Biochemist: Our binder covers a patch made mostly of loops, with a few strands and one short helix, on a ricin B lectin domain-containing protein from the fungus Hortaea werneckii.
Target sequence: MPYHLIAVNGGRVCQRRDDQVKTDTAERTDKAQQWEIEGSVNGEVAFRNLANGEYLNAEKGDAAGKVKVGPRQTWKLEKGYAPNSVWIKSVEFEDKKACLCNSYANHTKDNVVYMWPQQDAWEHSMLWYIRDVNECGADPLMLLHVQ
Starting binder, 63 residues: LRPITDREAETYAREVVELAKHPSPSSTEEDLILAAIREIEVYYSGDAVERFLAAVERVRAAQ

In silico complex, binder last:
Amino acid sequence: MPYHLIAVNGGRVCQRRDDQVKTDTAERTDKAQQWEIEGSVNGEVAFRNLANGEYLNAEKGDAAGKVKVGPRQTWKLEKGYAPNSVWIKSVEFEDKKACLCNSYANHTKDNVVYMWPQQDAWEHSMLWYIRDVNECGADPLMLLHVQ
Amino acid sequence: LRPITDREAETYAREVVELAKHPSPSSTEEDLILAAIREIEVYYSGDAVERFLAAVERVRAAQ
Repeated sequence: MPYHLIAVNGGRVCQRRDDQVKTDTAERTDKAQQWEIEGSVNGEVAFRNLANGEYLNAEKGDAAGKVKVGPRQTWKLEKGYAPNSVWIKSVEFEDKKACLCNSYANHTKDNVVYMWPQQDAWEHSMLWYIRDVNECGADPLMLLHVQ
Repeated sequence: LRPITDREAETYAREVVELAKHPSPSSTEEDLILAAIREIEVYYSGDAVERFLAAVERVRAAQ
């Protein structure tokens, strides 16, 4: 079941591009934007990109740490402040509270995805929707299992 | 592409209305509505945007 990872702050989706992960306008047939989820949504999950079979991977957990596809890493989904949203928290860099973060992308700004320390407030750049590519929608079934 | 359901339109509308209560420098209410429209246009056919916007008004009125 392929999924989009959708940035709350612009509605763009995570795409494997070059040696990074960026957000871009959704294209339903673009495998570089499609991720298989492996593991338990209430535990640890890995995100496998369907373009090349590599995994969502943080090179380091420091602020502005590079995100790419590469060796398998696991993440924890934590219910976000925005409805149906989640934090996507690095297990490998849990000691740095490192989360997946989208740059300012709702207009013409750079769309790079990077690591950033989890915030205690409504930070739109660090909140994500995870939605089925084929159901196209606001079916939050996966998110209903995240407590 | 498929038609949006009333439930889906309302879900998107509730997301936007709640997000708009907590704006950020990069996400005004107008930006949030436009982002939802962008997503909806990718996944849904027909009058989905009009139905979403109508749902936004219904959610606002219910508060």
What does that patch offer?

Structural biologist: Mixed chemistry. One end has the target's Trp122, Glu123 and His124; the middle has Pro83, Asn84, Tyr129 and Arg131; the far side has Arg28, Glu135, Cys136 and Ala138. The binder lays two helices and their connecting loop across it. Everything here, poses and binding effects alike, is computed from structure, not measured.

Biochemist: The first mutant is Tyr12→His/Glu18→Gln/Ser27→Arg. On the binder's first helix, Tyr12 rests against target Ala138 and Glu18 against Pro83; in the loop, Ser27 hydrogen-bonds to His124. Is the mutant harmful or helpful?

Structural biologist: Harmful, apparently: predicted binding falls, and the starting design remains the incumbent. The model finds no reliable placement for the mutant, so its contacts can't explain the loss, nor can any one mutation be blamed.

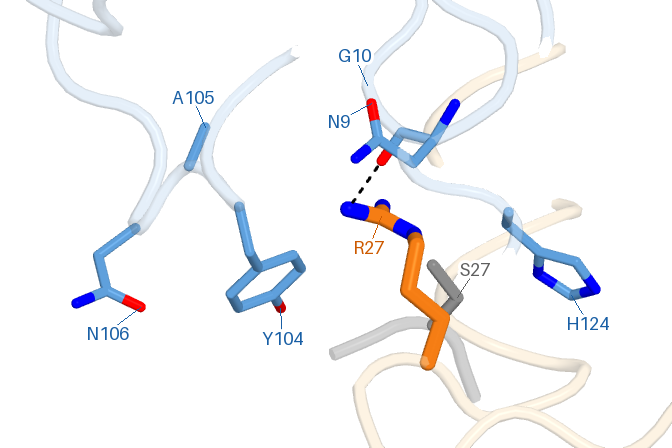
Close-up of Ser27→Arg near the target's Asn9, Gly10 and His124, with the old side chain gray, the new one orange and the target's residues blue. Here and below, any dashes link polar atoms that lie close in one sampled model; only those that persist from model to model count as bonds in the text.

Biochemist: Next, Arg14→His, also on helix 1. Arg14 only grazes target Pro83. Real talk, is it bad news for binding?

Structural biologist: No, it's neutral news: predicted binding hardly moves, and the incumbent stays. His14 sits more firmly against Pro83, but one modest contact at the rim probably adds little.

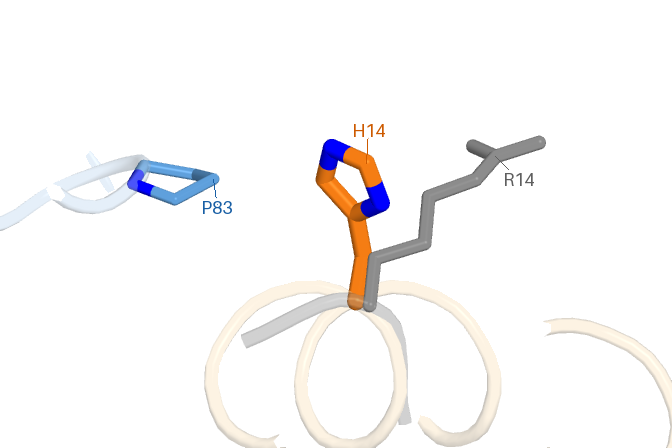
Close-up of Arg14→His beside the target's Pro83.

Biochemist: Now helix 2, where Leu32 lies against target His124. Is binding to the target worse or better with Leu32→Tyr?

Structural biologist: Worse, by prediction, so the incumbent stays. Tyr32 still touches His124 and even hydrogen-bonds to it, but binder Ser27 loses its own hydrogen bond to that histidine. The bulkier ring may disturb its neighbour.

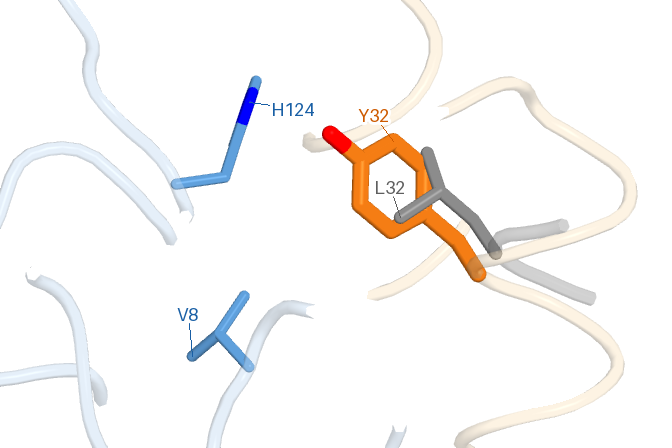
Close-up of Leu32→Tyr near the target's Val8 and His124.

Biochemist: In the loop, Ser24 has only marginal contact with target His124. Is Ser24→Asn harmful or helpful?

Structural biologist: Helpful, apparently: predicted binding improves, and this mutant becomes the incumbent. Asn24 reaches both Trp122 and His124, plausibly because its side chain is larger. Nearby, Glu15 gains contact with Pro83, though His22 lets go of Trp122.

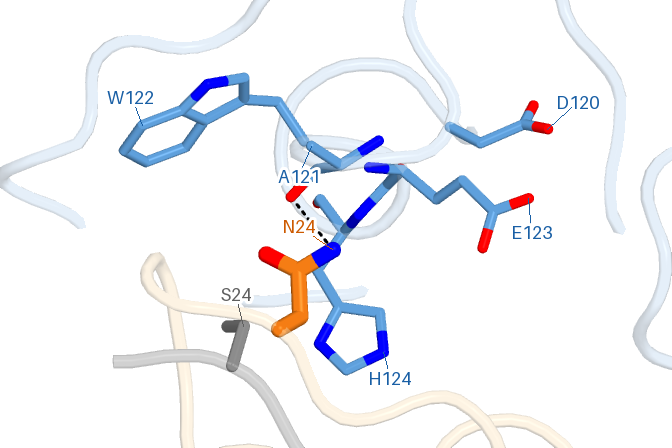
Close-up of Ser24→Asn near the target's Trp122, Glu123 and His124.

Biochemist: On that background comes Tyr12→His/His22→Arg/Ser27→Arg. Tyr12 now touches target Gly137 and Ala138, His22 rests on Tyr81 and hydrogen-bonds to Glu123, and Ser27 hydrogen-bonds to His124. Is this one bad news?

Structural biologist: Yes, predicted binding suffers badly, and the Asn24 design stays the incumbent. Arg22 forms a salt bridge with Glu123, but His12 is left with only faint contacts and Arg27 swaps its hydrogen bond for contact with Asn9. Those losses may outweigh the new salt bridge, though the mutations can't be separated here.

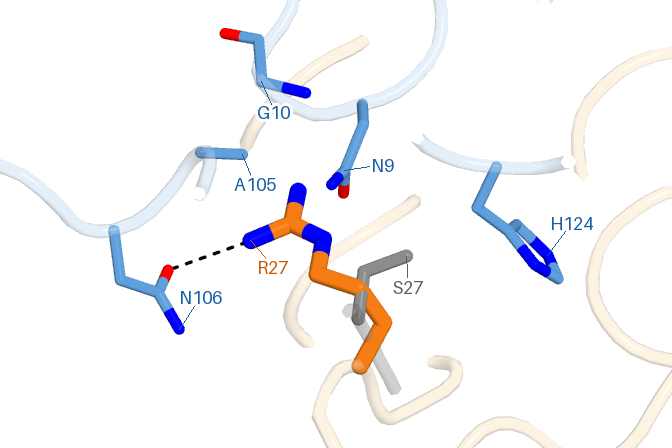
Close-up of Ser27→Arg near the target's Asn9, Gly10 and His124.

Biochemist: Back to Leu32, still against target His124. Is binding worse or better with Leu32→Phe?

Structural biologist: Worse, the model says; the incumbent holds. Phe32 keeps touching His124, but Asn24 loses that residue and Ser27 shifts its hydrogen bond from His124 to Asn9. As with tyrosine, the ring's bulk is a reasonable suspect.

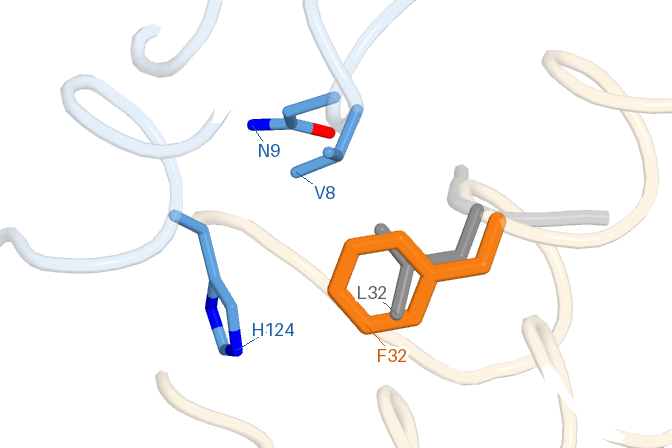
Close-up of Leu32→Phe near the target's Val8, Asn9 and His124.

Biochemist: Near the binder's start, the Arg2 side chain hydrogen-bonds to the backbone of target Glu135. Is Arg2→Lys harmful or helpful?

Structural biologist: Harmful, apparently, with a large predicted loss; the incumbent stays. Lys2 merely brushes Glu135 and Cys136, and Glu8 loses Ala138. Lysine keeps the positive charge, so charge alone seems not to be enough.

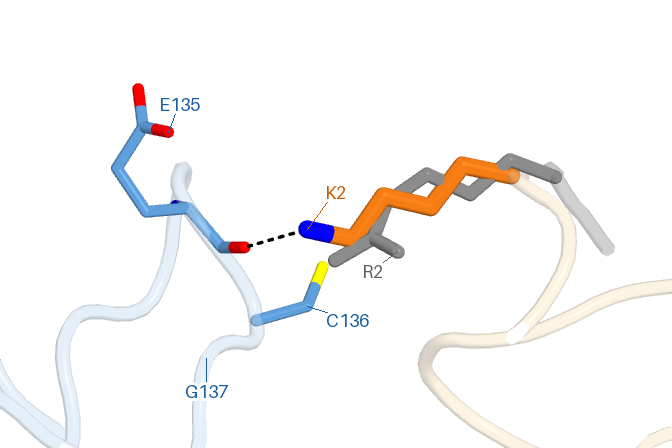
Close-up of Arg2→Lys beside the target's Glu135, Cys136 and Gly137.

Biochemist: Leu32 again, this time Leu32→Gln, giving up a greasy contact with target His124 for a polar side chain. Bad news for binding?

Structural biologist: Yes, predicted binding drops sharply, and the incumbent is unchanged. No dependable pose emerges, so there are no contacts to read. Glutamine's polarity is a likely problem where leucine sat.

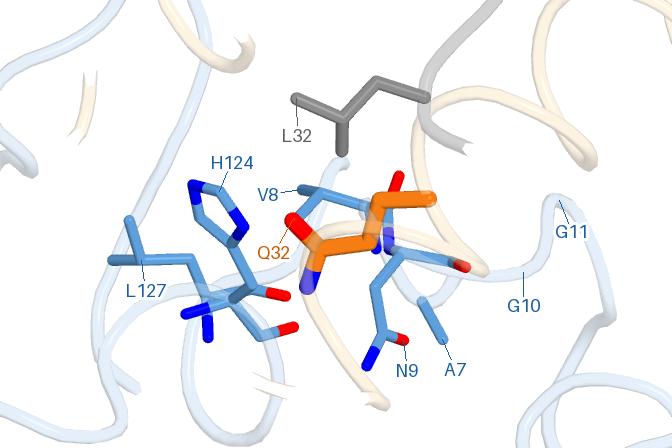
Leu32→Gln laid onto the earlier design's pose, near the target's Val8, His124 and Leu127.

Biochemist: Next is Arg2→Ala/Tyr12→Phe/Arg38→Trp. Arg2 hydrogen-bonds to the backbone of target Glu135, Tyr12 touches Gly137 and Ala138, and Arg38, on helix 2, hydrogen-bonds to the backbone of Gly10 despite like-charged Arg12 nearby. Is binding worse or better?

Structural biologist: Worse, by prediction; the incumbent stays. Ala2 has no lasting contact, Phe12 keeps only Gly137, and Trp38 just skims Gly10 and Arg12. Losing two arginine hydrogen bonds may explain it, but the shares can't be divided.

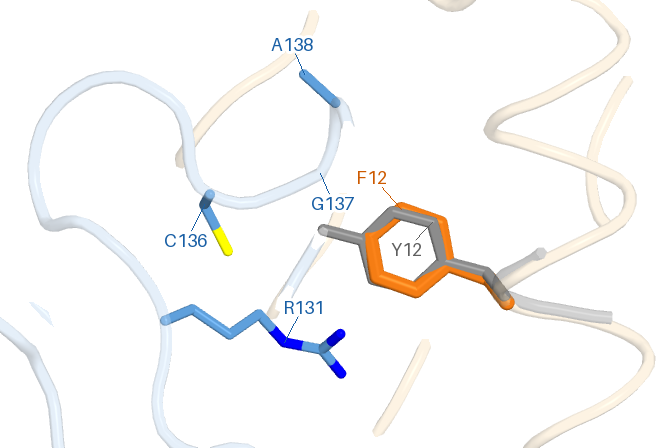
Close-up of Tyr12→Phe near the target's Arg131, Gly137 and Ala138.

Biochemist: Then Pro25→Phe/Ser27→Ile/Tyr43→Phe. Pro25 lies against target Trp122, Ser27 hydrogen-bonds to His124, and Tyr43 hydrogen-bonds to His4 while touching Arg28 and Cys136. Harmful or helpful?

Structural biologist: Harmful, apparently, and heavily so in the model; the incumbent remains. Phe25 keeps Trp122, and Phe43 keeps Arg28 and Cys136. But neither Ile27 nor Phe43 can hydrogen-bond through its side chain, so both of those bonds vanish, a probable part of the cost.

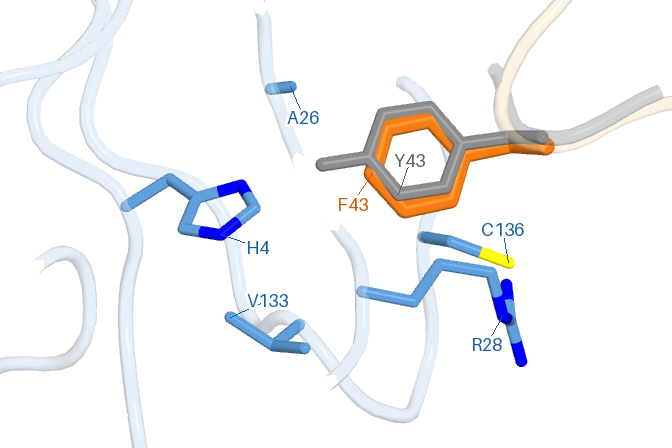
Close-up of Tyr43→Phe near the target's His4, Arg28 and Cys136.

Biochemist: Now Glu8→Gln/Glu15→Pro/Glu39→Leu. Glu8 touches target Ala138. Glu15 touches Pro83 and Tyr129, hydrogen-bonds to Asn84 and forms a salt bridge with Arg131. Glu39 pairs with Arg131 too, and lies against Ile6. Bad news?

Structural biologist: Yes, predicted binding suffers, and the incumbent stays. Gln8 moves to Pro140, Pro15 keeps only Tyr129, and Leu39 rests on Ile6 and Gly11. Arg131 loses both acidic partners, the likeliest reason, although Tyr12 now hydrogen-bonds to it.

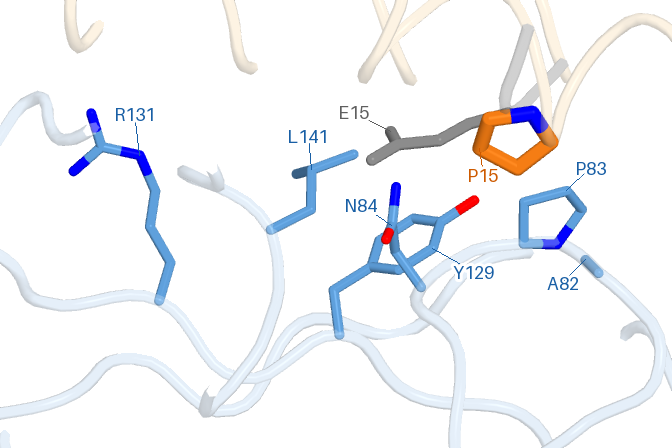
Close-up of Glu15→Pro near the target's Pro83, Asn84, Tyr129 and Arg131.

Biochemist: Arg2 returns, with its side chain on the backbone of target Glu135. Is binding worse or better with Arg2→Glu?

Structural biologist: Much worse, the model predicts, so no change of incumbent. Glu2 finds no stable partner. A negative side chain near Glu135 is probably unwelcome, and a new salt bridge from binder Arg7 to Asp139 doesn't make up for it.

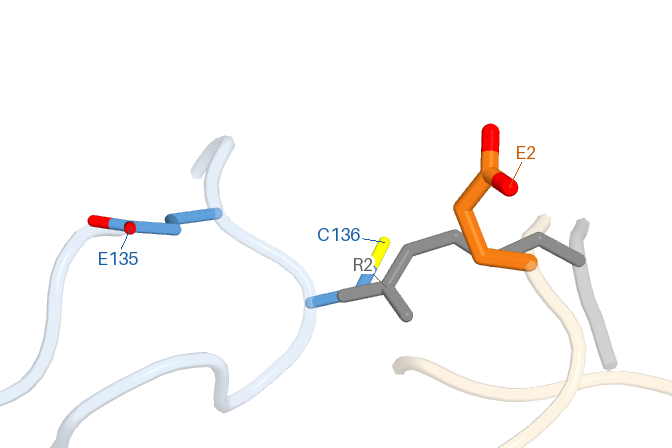
Close-up of Arg2→Glu beside the target's Glu135 and Cys136.

Biochemist: Next, Glu8→Lys/Asp31→Tyr/Tyr44→Lys. Glu8 touches target Ala138, Asp31 on helix 2 scarcely meets His107, and Tyr44 rests against Cys136. Harmful or helpful?

Structural biologist: Harmful, apparently, with a large predicted drop; the incumbent stays. The model offers no trustworthy pose, so neither a cause nor a culprit can be named.

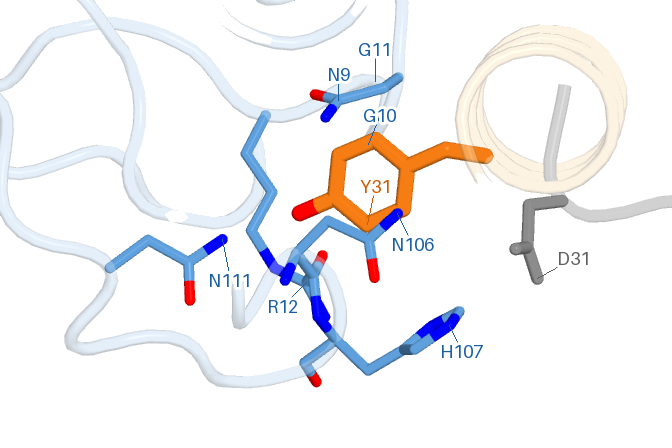
Asp31→Tyr laid onto the earlier design's pose, near the target's Asn9, Arg12 and His107.

Biochemist: Now His22→Arg alone. His22 rests on target Tyr81 and hydrogen-bonds to Glu123. Is it bad news for binding?

Structural biologist: No, good news: predicted binding rises, and this mutant, carrying Asn24 and Arg22, is the new incumbent. Arg22 keeps Tyr81 and forms a salt bridge with Glu123. Arginine's full positive charge plausibly suits that acid better, even though Arg2 loses its hydrogen bond to Glu135.

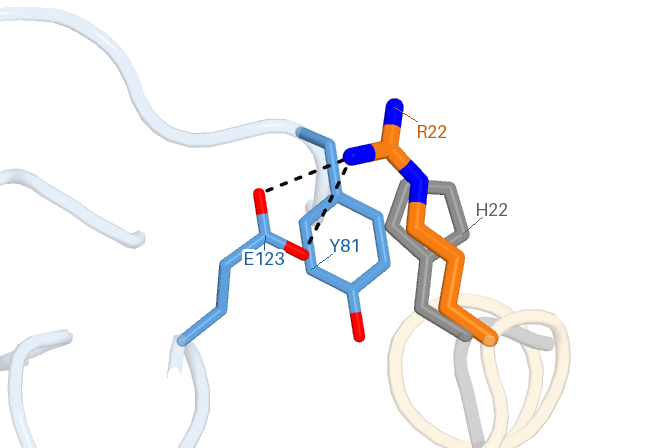
Close-up of His22→Arg beside the target's Tyr81 and Glu123.

Biochemist: Glu15 still touches target Pro83 and Tyr129, hydrogen-bonds to Asn84 and pairs with Arg131. Is binding worse or better with Glu15→Asp, the same charge on a shorter side chain?

Structural biologist: Far worse, by prediction; the incumbent stays. Asp15 keeps Asn84 and Tyr129 but loses the salt bridge to Arg131, probably because it is too short. Leu19 also gives up its contacts with Tyr81.

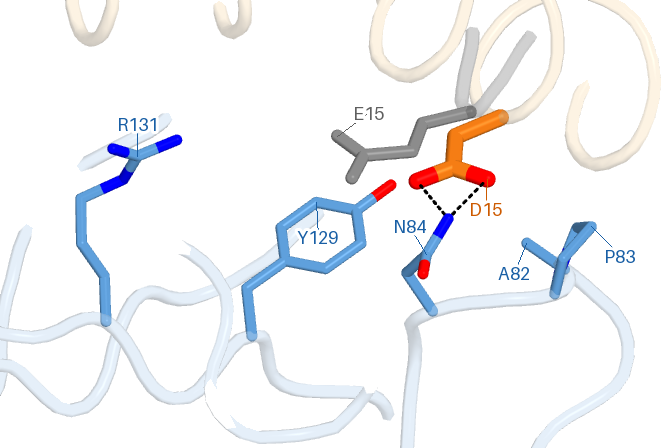
Close-up of Glu15→Asp near the target's Asn84, Tyr129 and Arg131.

Biochemist: Then Glu8→Ile/Asn24→Ser/Ser26→Tyr, which puts the original serine back at 24. Glu8 touches target Ala138, Asn24 touches His124, and Ser26 hydrogen-bonds to Ser125. Harmful or helpful?

Structural biologist: Helpful, apparently: predicted binding improves, and this becomes the incumbent. Ile8 and Ser24 keep only slight contact, while Tyr26 settles against Trp122, displacing Pro25. That pairing of aromatics may drive the gain, but the three mutations arrive together.

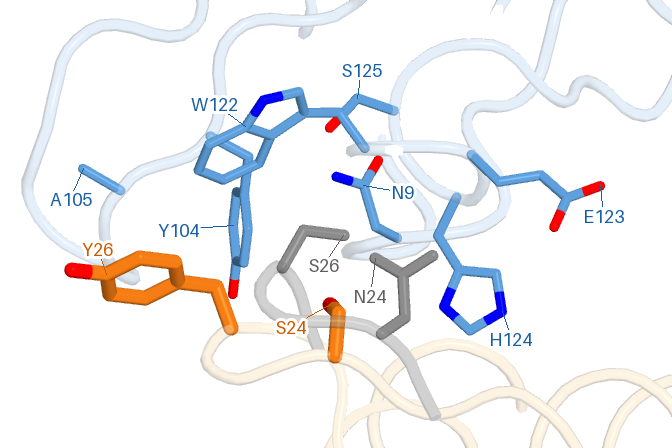
Close-up of Ser26→Tyr and Asn24→Ser near the target's Trp122, His124 and Ser125.

Biochemist: Glu15 has the same four target partners: Pro83, Asn84, Tyr129 and Arg131. Is Glu15→Trp bad news?

Structural biologist: Yes, predicted binding collapses, and the incumbent stays. No reliable pose comes out. Tryptophan is bulky and can't pair with Arg131 as an acid does, which may be reason enough.

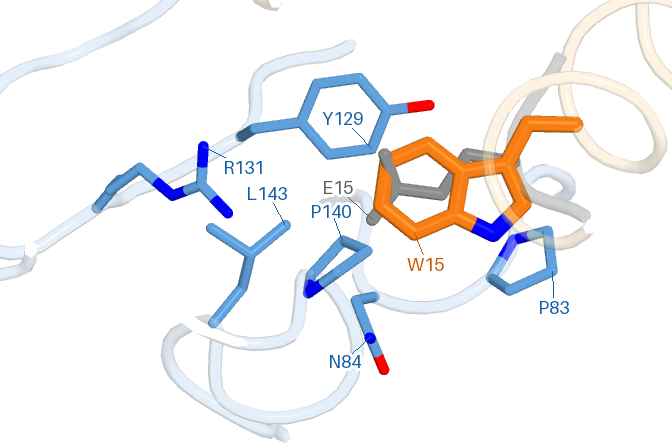
Close-up of Glu15→Trp near the target's Pro83, Asn84, Tyr129 and Arg131.

Biochemist: Loop residue Pro23 has only a glancing contact with target His124. Is binding worse or better with Pro23→Val?

Structural biologist: Worse, the model says; the incumbent holds. Val23 has no steady contact, and the neighbouring Arg22 loses its backbone hydrogen bond to His124. Without proline's stiffness, the loop may hold its shape less well.

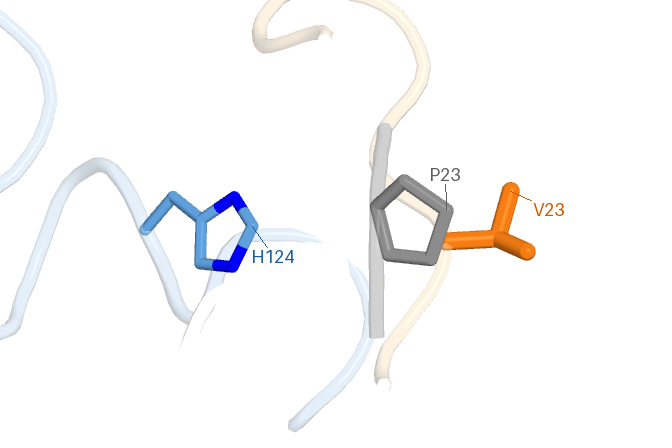
Close-up of Pro23→Val beside the target's His124.

Biochemist: Last, Glu15→Leu/Arg22→Ile/Leu32→Ile. Glu15 pairs with target Arg131 and Arg22 with Glu123, while Leu32 lies against His124. Harmful or helpful?

Structural biologist: Harmful, apparently, by a wide predicted margin, so the incumbent stands. There is no dependable pose to read. Removing two charged partners at once is a plausible cause, but the mutations can't be told apart.

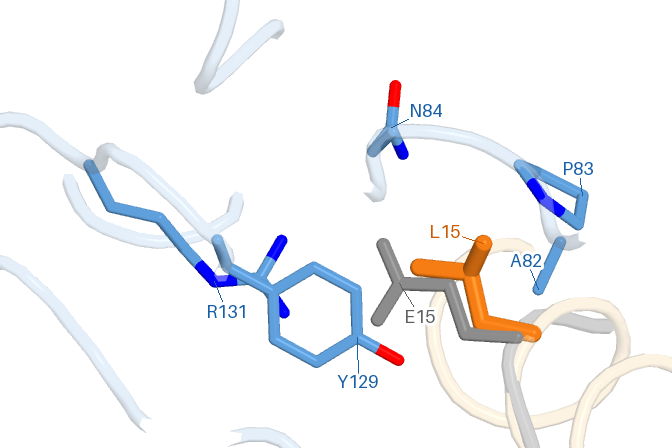
Glu15→Leu laid onto the earlier design's pose, near the target's Pro83, Asn84, Tyr129 and Arg131.

Biochemist: So which design finishes best?

Structural biologist: The Ile8/Arg22/Tyr26 design, with Ser24 as at the start. Its predicted binding is far better than the starting design's.
Final sequence: LRPITDRIAETYAREVVELAKRPSPYSTEEDLILAAIREIEVYYSGDAVERFLAAVERVRAAQ

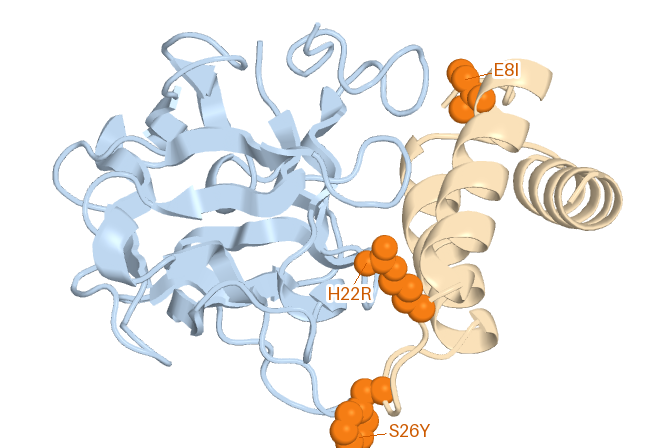
The whole final complex, with the target pale blue, the binder pale orange and the side chains that differ from the start as orange spheres.

Biochemist: What does this target want from a binder?

Structural biologist: The predictions favor an acid of glutamate's length at 15, facing Arg131 and Asn84: aspartate and tryptophan each fail alone, and proline and leucine fail in company. Glu39 backs it up on Arg131. Position 22 favors arginine, opposite Glu123. Position 32 wants leucine, nonpolar and without a ring, against His124; isoleucine is tested only in a failing trio.

Biochemist: And the less certain positions?

Structural biologist: Tyr26 against Trp122 looks useful, but isn't isolated. Asn24 helps on the starting background, yet serine returns within a winning trio, so 24 stays open. Keep Arg2, since lysine and glutamate both cost dearly, although the final model shows no contact for it. Keep Pro23 as well. Tyr43, hydrogen-bonded to His4, and Arg38, on the backbone of Gly10, are changed only in losing trios, so their worth is likely but unproven. Avoid swapping out the paired charges, putting rings or polar groups at 32, and trusting a new contact that costs its neighbours theirs.